# Nanobody substitutions against an Enterococcus Nudix hydrolase domain-containing protein

The target is a Nudix hydrolase domain-containing protein from Enterococcus.

Target sequence: MLNKKRVAGTVILTLHDGTKKFLLHKEGDNVKLLTVELSEEQTGLASALQLLKERVHLDVTTIELVELTSGYENNQKVPLFVFEMVEDEWSNQLPSEFHWGNTSSFQHTIQQFKIEGLPYF

Starting nanobody, numbered sequentially along the chain: EVQLVESGGGQVETGGSLRLSCQASGSLDNIELIAWFRQRPGKEREFVATIIIRTDKKTYGSSVKGRFTISRDNAKSTVYLQMNSLKPEDTAVYYCYADGIGGDSWGQGTQVTVSS

Co-folded model of the target and the binder:
């Protein structure tokens, strides 16, 4: 079985009142790190943005990279691109496996996937 | 695959300045972004700054914002990290990182030591 390089992406959503929410990926009761295989024809940033556009249905024209860190998926270290966006009409229409979680939920995700070096907001 | 070589590290007094360089082995045109990370003694590697090459968009970690400036020189295929108002807690090995087509690359690291 060949291991291909993977990248992860996540989004910090700023609501109109200034409150921060965090993109969570769940299947049933399981929280997942949102990842994609790196294409040999794309950069990691491009792959992460494409993942957000195609799987999370976000308007990537409004998304800004704010941090690059790492996490672990199945004992494999993957780069994690952290984006920020402001609440818009698309952020309220996520596919069913995604939702916006609060800070406590995101702190659990950090711990579960050993996300490194991420400052708290 | 891009090769990255850092330079410019060294020892400096608190309040001083250093400029780190990260030279890429080819044109910056095939690189999406270059970032600086650092690893302080006994700590995990942490994000310092990044520049998206095509747009010149710059982002800084909260601990260095206002003190550090990332910039580039396309003719020299080089990205710089200007570090001002240095503090002892900035002591670390600083690494250059490139996100390019098909994969990423890391430099070897350069030591920065800030004395009291």
């Amino acid at each position: 079985m060949l291991n291909k390089k993977r990248v992860a992406g996540t989004v910090i959503l700023t609501l109109h009142d200034g409150t921060k929410k965090f993109l969570l990926h769940k299947e049933g009761d399981n929280v997942k790190l949102l990842t994609v295989e790196l294409s040999e024809e794309q950069t990691g940033l491009a792959s992460a943005l494409q993942l957000l556009k195609e799987r999370v249905h976000l308007d990537v024209t409004t998304i800004e990279l704010v941090e690059l860190t790492s996490g672990y998926e199945n004992n494999q270290k993957v780069p994690l691109f952290v984006f920020e966006m402001v609440e818009d009409e698309w952020s309220n229409q996520l596919p069913s496996e995604f939702h916006w979680g609060n800070t406590s939920s995101f702190q659990h995700t950090i711990q579960q996937f050993k996300i490194e070096g991420l400052p708290y907001f | 695959e891009v090769q990255l070589v850092e330079s410019g590290g060294g020892q400096v007094e608190t309040g001083g300045s250093l400029r780190l360089s990260c030279q890429a082995s080819g044109s910056l045109d095939n690189i999406e972004l270059i970032a600086w990370f650092r690893q302080r003694p006994g700590k995990e590697r942490e994000f310092v700054a990044t520049i998206i090459i095509r747009t010149d968009k710059k982002t800084y970690g909260s601990s260095v914002k206002g003190r550090f400036t990332i910039s580039r020189d396309n003719a020299k295929s080089t990205v710089y990290l200007q570090m001002n108002s240095l503090k002892p807690e900035d002591t670390a090995v600083y690494y250059c990182y490139a996100d390019g087509i098909g994969g990423d690359s890391w430099g070897q690291g350069t030591q920065v030591t800030v004395s009291s």

All structures and binding outcomes described here are computational predictions, not measurements.

## 1. Binder positions 52 and 104

Changing isoleucine 52 to leucine in CDR2 and aspartate 104 to tryptophan in CDR3 ranks worse than the starting design, which remains the reference. Ile52 rests against target Leu45, which Leu52 only grazes. Trp104 turns a marginal contact into packing with target Lys5, Val7, Leu38 and Pro79, so the looser fit at 52 is the likelier liability.

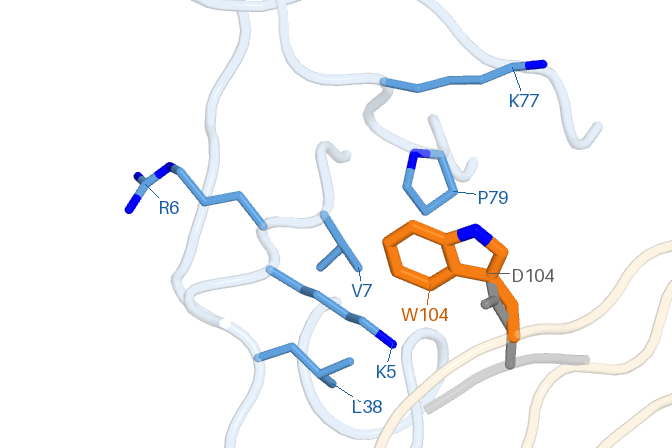
Aspartate 104 to tryptophan near target Lys5, Val7, Leu38 and Pro79, with the old side chain gray, the new one orange and target residues blue. Each close-up shows one of several predicted models, with close polar atoms joined by dashes; the discussion ignores those that don't recur across predictions.

## 2. Binder positions 33 and 102

Leucine 33 to methionine in CDR1, with glycine 102 to leucine in CDR3, is predicted to destabilize the complex severely. No reliable binding mode emerges. In the reference, Leu33 meets target Leu45, and Gly102 forms a backbone-to-backbone hydrogen bond with target Gln42. Such a close approach may leave little room for a side chain.

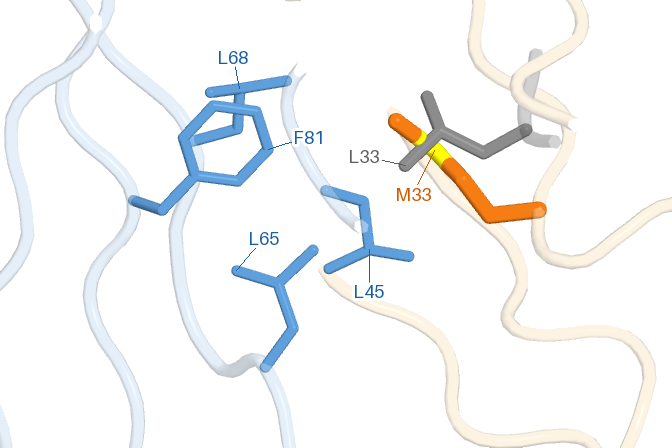
Leucine 33 to methionine, with target Leu45, Leu65, Leu68 and Phe81.

## 3. Binder positions 97 and 101

The predicted effect of tyrosine 97 to leucine and isoleucine 101 to aspartate, both in CDR3, is strongly negative. The variant's placement is uncertain. Tyr97 normally lies against target Leu68 and Ile101 against target Glu41. Leucine may lack the ring's reach, while aspartate would put a negative charge beside an acidic loop.

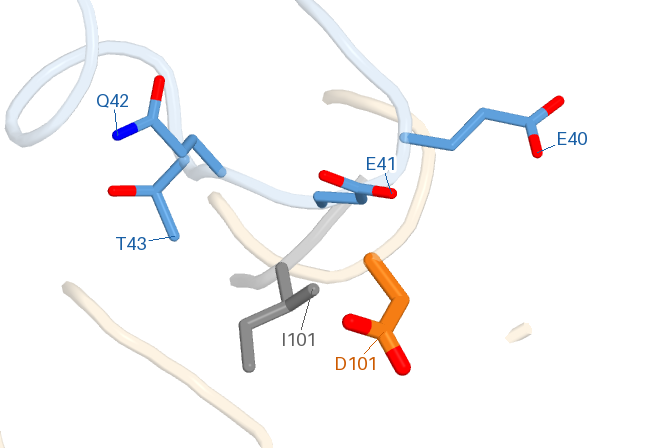
Isoleucine 101 to aspartate beside target Glu40, Glu41, Gln42 and Thr43.

## 4. Binder positions 99 and 101

With aspartate 99 to serine and isoleucine 101 to histidine, the design ranks far lower. It has no dependable docked position. The reference's Asp99 contacts target Thr43 and Gly44 and hydrogen-bonds to the backbone of the helical Gly44 and Leu45. Carboxylates suit exposed backbone amides, and neutral serine probably cannot substitute, although histidine may share the blame.

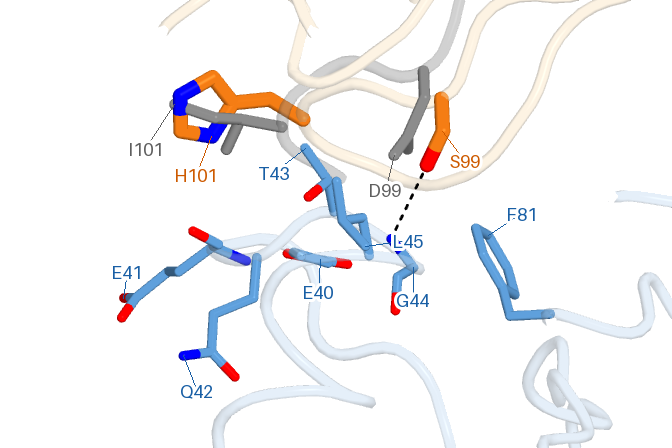
Aspartate 99 to serine and isoleucine 101 to histidine, with target Glu40 through Leu45 and Phe81.

## 5. Binder positions 100 and 101

Glycine 100 to leucine, paired with isoleucine 101 to glycine, is predicted to weaken binding greatly. The model cannot place this variant with confidence. Gly100 only skims target Gln42, Thr43 and Gly44, whereas Ile101 sits against target Glu41. Moving the glycine removes that side chain and could also reshape CDR3.

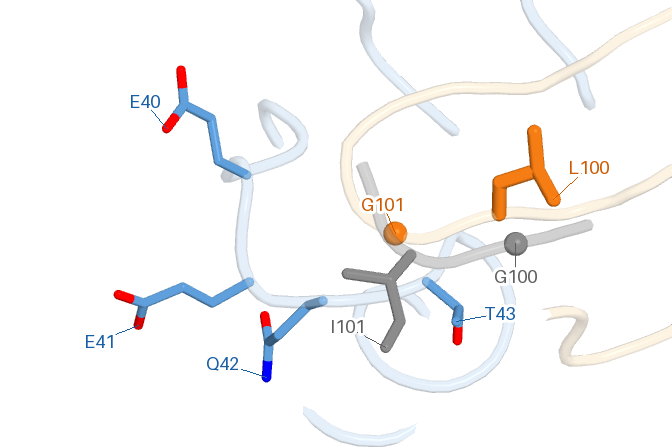
Glycine 100 to leucine and isoleucine 101 to glycine, beside target Glu40 through Thr43.

## 6. Binder positions 99 and 102

A variant carrying aspartate 99 to tyrosine and glycine 102 to phenylalanine ranks far worse. The nanobody shifts: Tyr99 meets target Ala46 and Leu49, Phe102 finds no consistent partner, and both positions lose their hydrogen bonds to the target backbone. Binder Phe47 gains target Val66, but binder Glu32 leaves target Leu45 and binder Ile101 leaves target Glu41. The two rings together appear incompatible with the original fit.

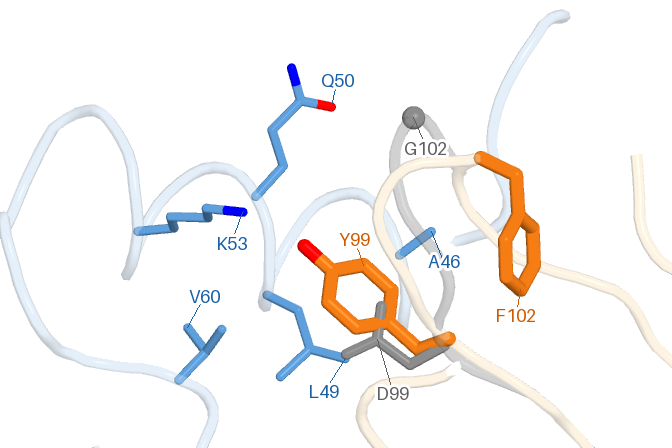
Aspartate 99 to tyrosine and glycine 102 to phenylalanine near target Ala46, Leu49 and Gln50, with the old binder overlaid on the new pose.

## 7. Binder positions 32 and 104

Glutamate 32 to tyrosine in CDR1 and aspartate 104 to asparagine have a large negative predicted effect. No clear arrangement of the complex results. Glu32 hydrogen-bonds to target Thr43 and lies against both it and Leu45, while Asp104 hardly reaches the target. Crowding by the tyrosine ring is plausible but unconfirmed.

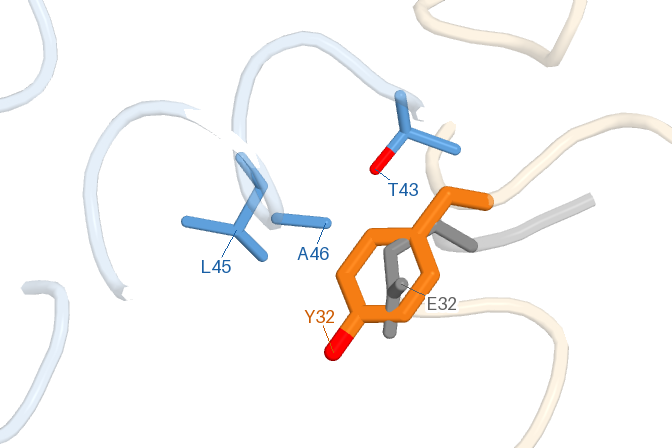
Glutamate 32 to tyrosine, with target Thr43, Leu45 and Ala46.

## 8. Binder positions 33 and 99

Combining leucine 33 to alanine with aspartate 99 to isoleucine ranks much lower. The binding mode is again unresolved. Both original residues engage target Leu45, one by nonpolar contact and the other through its backbone. Alanine offers less surface, and an isoleucine side chain cannot accept hydrogen bonds, so two supports may disappear together.

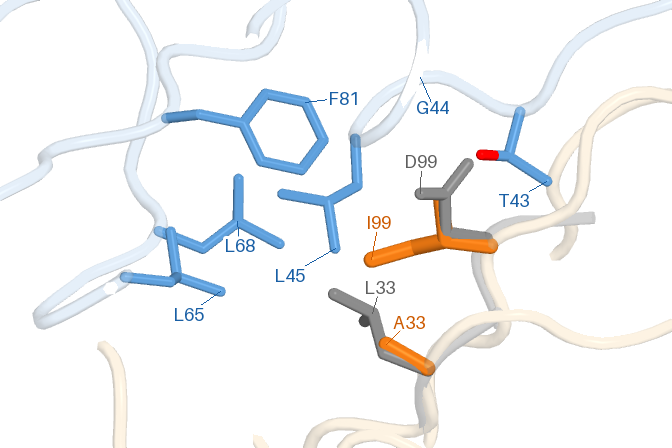
Leucine 33 to alanine and aspartate 99 to isoleucine, overlaid on the reference pose near target Thr43, Gly44 and Leu45.

## 9. Binder positions 32 and 104

Glutamate 32 to alanine and aspartate 104 to tryptophan are predicted to stabilize the complex, and both enter the reference. Ala32 gives up the hydrogen bond to target Thr43 but keeps contact with Thr43 and Leu45. Trp104 covers target Lys5, Leu38 and Pro79, a largely nonpolar surface that aspartate scarcely used. Removing two negative charges may also suit this acidic region. Because variant 1 also carries Trp104, its setback more plausibly reflects Leu52 or the absence of Ala32.

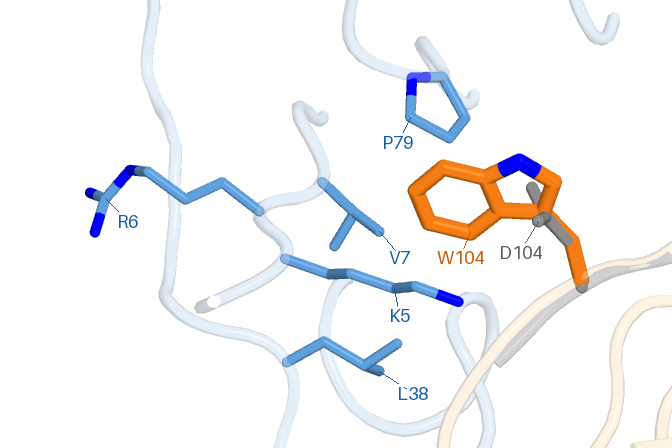
Aspartate 104 to tryptophan among target Lys5, Val7, Leu38 and Pro79.

## 10. Binder positions 101 and 102

Isoleucine 101 to glutamate plus glycine 102 to valine ranks far below the new reference. The prediction settles on no trustworthy orientation. Ile101 now contacts target Glu41 and Gln42, where another carboxylate could be repelled. Branched valine could meanwhile obstruct the backbone bond between Gly102 and target Gln42.

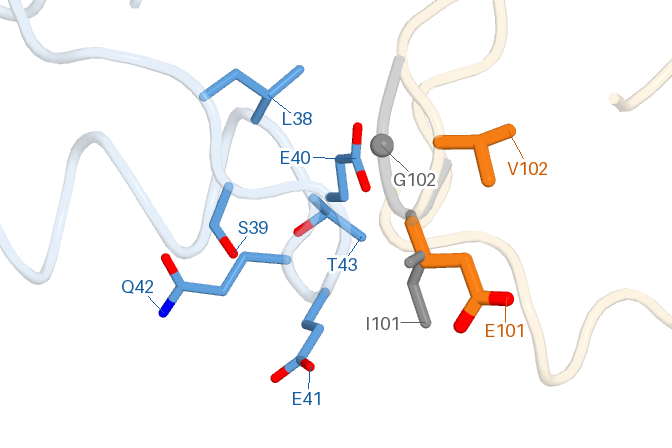
Isoleucine 101 to glutamate and glycine 102 to valine, overlaid on the reference pose beside target Leu38 through Thr43.

## 11. Binder positions 97 and 99

Predicted binding weakens sharply with tyrosine 97 to arginine and aspartate 99 to glycine. The complex is too uncertain to assign contacts. Arginine would bring a charge to where Tyr97 meets the hydrophobic target Leu68, and glycine removes the carboxylate facing the backbone of target Gly44 and Leu45. Either could account for the loss.

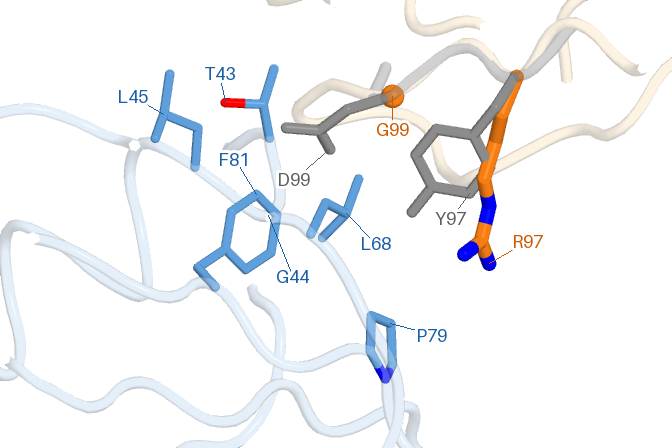
Tyrosine 97 to arginine and aspartate 99 to glycine, overlaid on the reference pose with target Gly44, Leu45, Leu68 and Phe81.

## 12. Binder positions 58 and 101

Lysine 58 to threonine in CDR2, together with isoleucine 101 to lysine, ranks higher and becomes the reference. Neither residue at 58 contacts the target consistently. Lys101 preserves the packing with target Glu41 and Gln42, and framework Phe47 of the binder gains target Leu68. A positive charge near the acidic loop may help, although no salt bridge appears there and Thr58 could act indirectly.

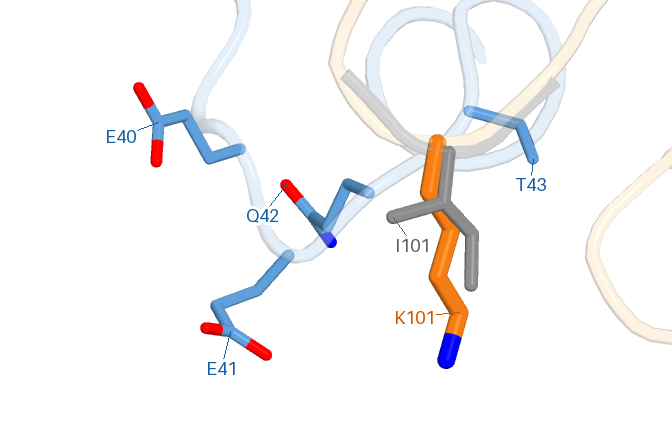
Isoleucine 101 to lysine beside target Glu40, Glu41, Gln42 and Thr43.

## 13. Binder positions 101 and 104

Lysine 101 to phenylalanine and tryptophan 104 to phenylalanine are predicted to destabilize the complex substantially. No convincing docking geometry remains. The first substitution replaces a flexible cation beside target Glu41 and Gln42 with a rigid, neutral ring. The second shrinks the aromatic surface available to target Lys5, Leu38 and Pro79. Their effects cannot be separated here.

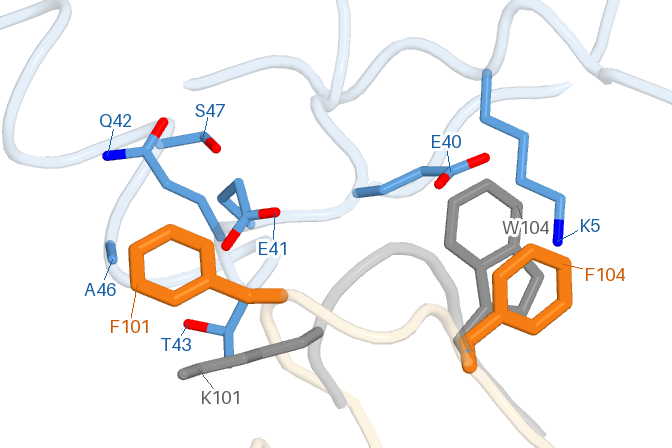
Lysine 101 to phenylalanine and tryptophan 104 to phenylalanine, overlaid on the reference pose with target Lys5 and Glu40 through Thr43.

## 14. Binder positions 57 and 104

The variant with lysine 57 to leucine in CDR2 and tryptophan 104 to leucine ranks much worse. The salt bridge from Lys57 to target Glu64 gives way to a faint contact with target Leu65. Leu104 retains target Pro79 but loses Lys5 and Leu38, and binder Lys101 withdraws from target Gln42. Lost charge pairing and reduced packing probably both contribute.

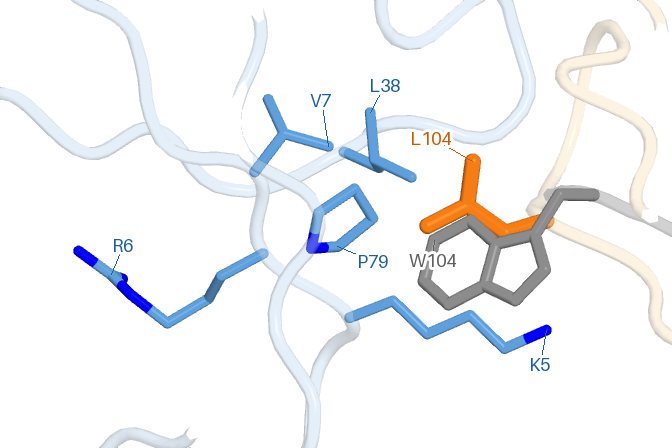
Tryptophan 104 to leucine, with target Lys5, Val7, Leu38 and Pro79.

## 15. Binder positions 100 and 101

Glycine 100 to tyrosine and lysine 101 to arginine have a positive predicted effect, and both are carried forward. Arg101 maintains contact with target Glu41 and Gln42 and adds a hydrogen bond to the Glu41 backbone, consistent with arginine's reach and multiple donors. Tyr100, like glycine, only brushes target Gln42, Thr43 and Gly44, while binder Asp99 gains target Phe81. The contacts point toward arginine, but tyrosine may help shape the loop.

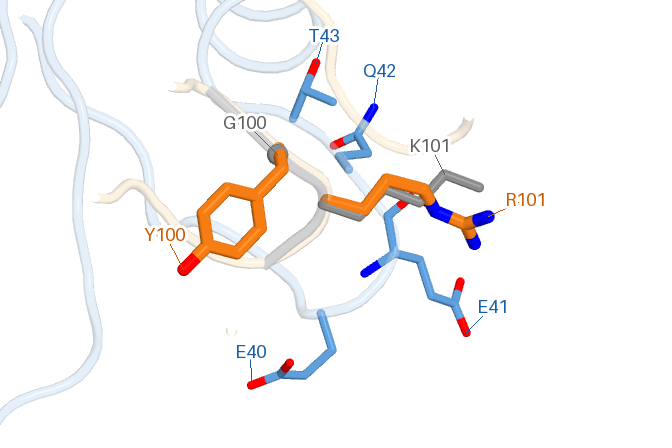
Glycine 100 to tyrosine and lysine 101 to arginine, beside target Glu40 through Thr43.

## 16. Binder positions 97 and 104

Introducing tyrosine 97 to tryptophan and tryptophan 104 to serine is predicted to weaken binding. Despite its size, Trp97 makes only glancing contact with target Leu68, Pro79 and Phe81, where tyrosine sat firmly against Leu68. Trp104 spans target Lys5, Val7, Leu38 and Pro79 in this reference, but serine just grazes Lys5. Binder Asp99 also loses target Phe81. The larger ring at 97 seems unable to replace the lost packing.

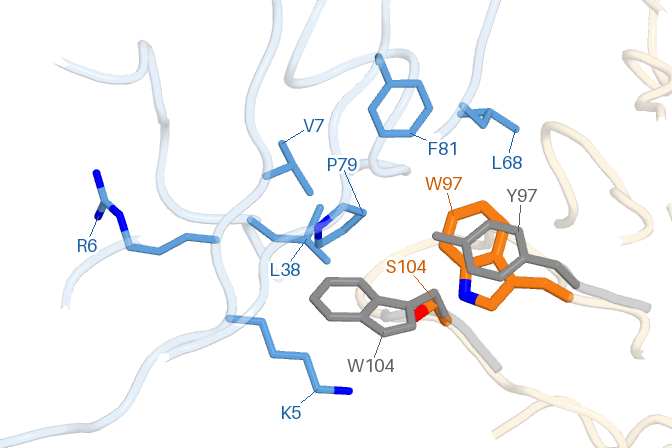
Tyrosine 97 to tryptophan and tryptophan 104 to serine, with target Lys5, Val7, Leu38, Leu68, Pro79 and Phe81.

## 17. Binder positions 100 and 104

Tyrosine 100 to leucine with tryptophan 104 to phenylalanine ranks lower, leaving the reference unchanged. Leu100 is as peripheral as tyrosine. Phe104 keeps target Val7, Leu38 and Pro79 and exchanges Lys5 for Gly44. Binder Gly102 gains a backbone hydrogen bond with target Ser39, while binder Asp99 loses target Phe81. These mixed changes do not clearly explain the decline. The defined pose does suggest that the position 101 substitutions contributed to the uncertain complexes of variants 5 and 13.

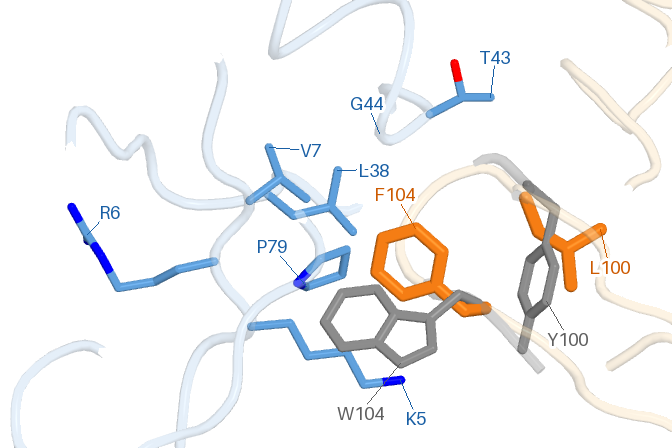
Tyrosine 100 to leucine and tryptophan 104 to phenylalanine, with target Lys5, Val7, Leu38, Thr43, Gly44 and Pro79.

## What the predictions favor

Variant 15 is the best design overall, ranking far above the start with a confidently predicted interface. Its substitutions are Ala32, Thr58, Tyr100, Arg101 and Trp104.

Final sequence: EVQLVESGGGQVETGGSLRLSCQASGSLDNIALIAWFRQRPGKEREFVATIIIRTDKTTYGSSVKGRFTISRDNAKSTVYLQMNSLKPEDTAVYYCYADYRGGWSWGQGTQVTVSS

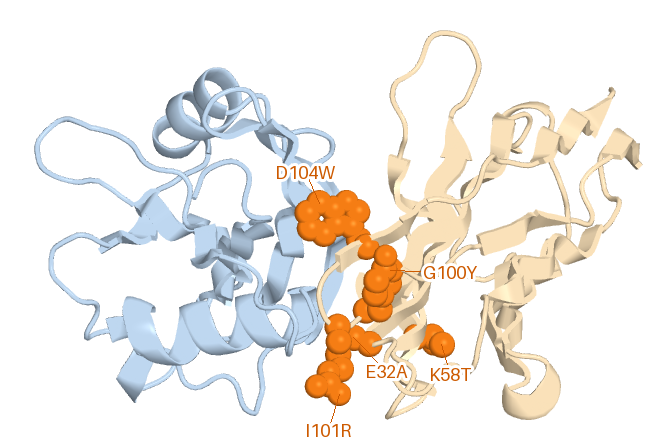
The final complex, with the target pale blue, the binder pale orange and side chains that differ from the start as orange spheres.

Substitutions were made only in pairs, so preferences at single positions are inferences. Along the target's Glu41 to Leu45 segment, the predictions favor backbone hydrogen bonding from CDR3: aspartate at binder position 99, glycine at 102 and a long cation, particularly arginine, at 101. Tryptophan at binder position 104 is favored for covering target Lys5, Val7, Leu38 and Pro79.

Around this core, small Ala32 and branched Ile52 of the binder suit target Leu45, and its aromatic Tyr97 and Phe37 suit target Leu68. Binder Lys57 supplies a positive partner for target Glu64, Thr59 a hydrogen bond to the backbone of target Leu65, and Phe47 a surface against target Glu67. Binder Glu44 remains near the like-charged target Glu116, an untested possible liability. Positions 58 and 100 make little direct contact.

The predictions argue against replacing Asp99, adding a side chain at 102, placing an acid at 101, or shrinking Trp104. Every variant that alters Leu33 or Tyr97 also ranks lower, as do those with tyrosine at 32 or leucine at 52 or 57.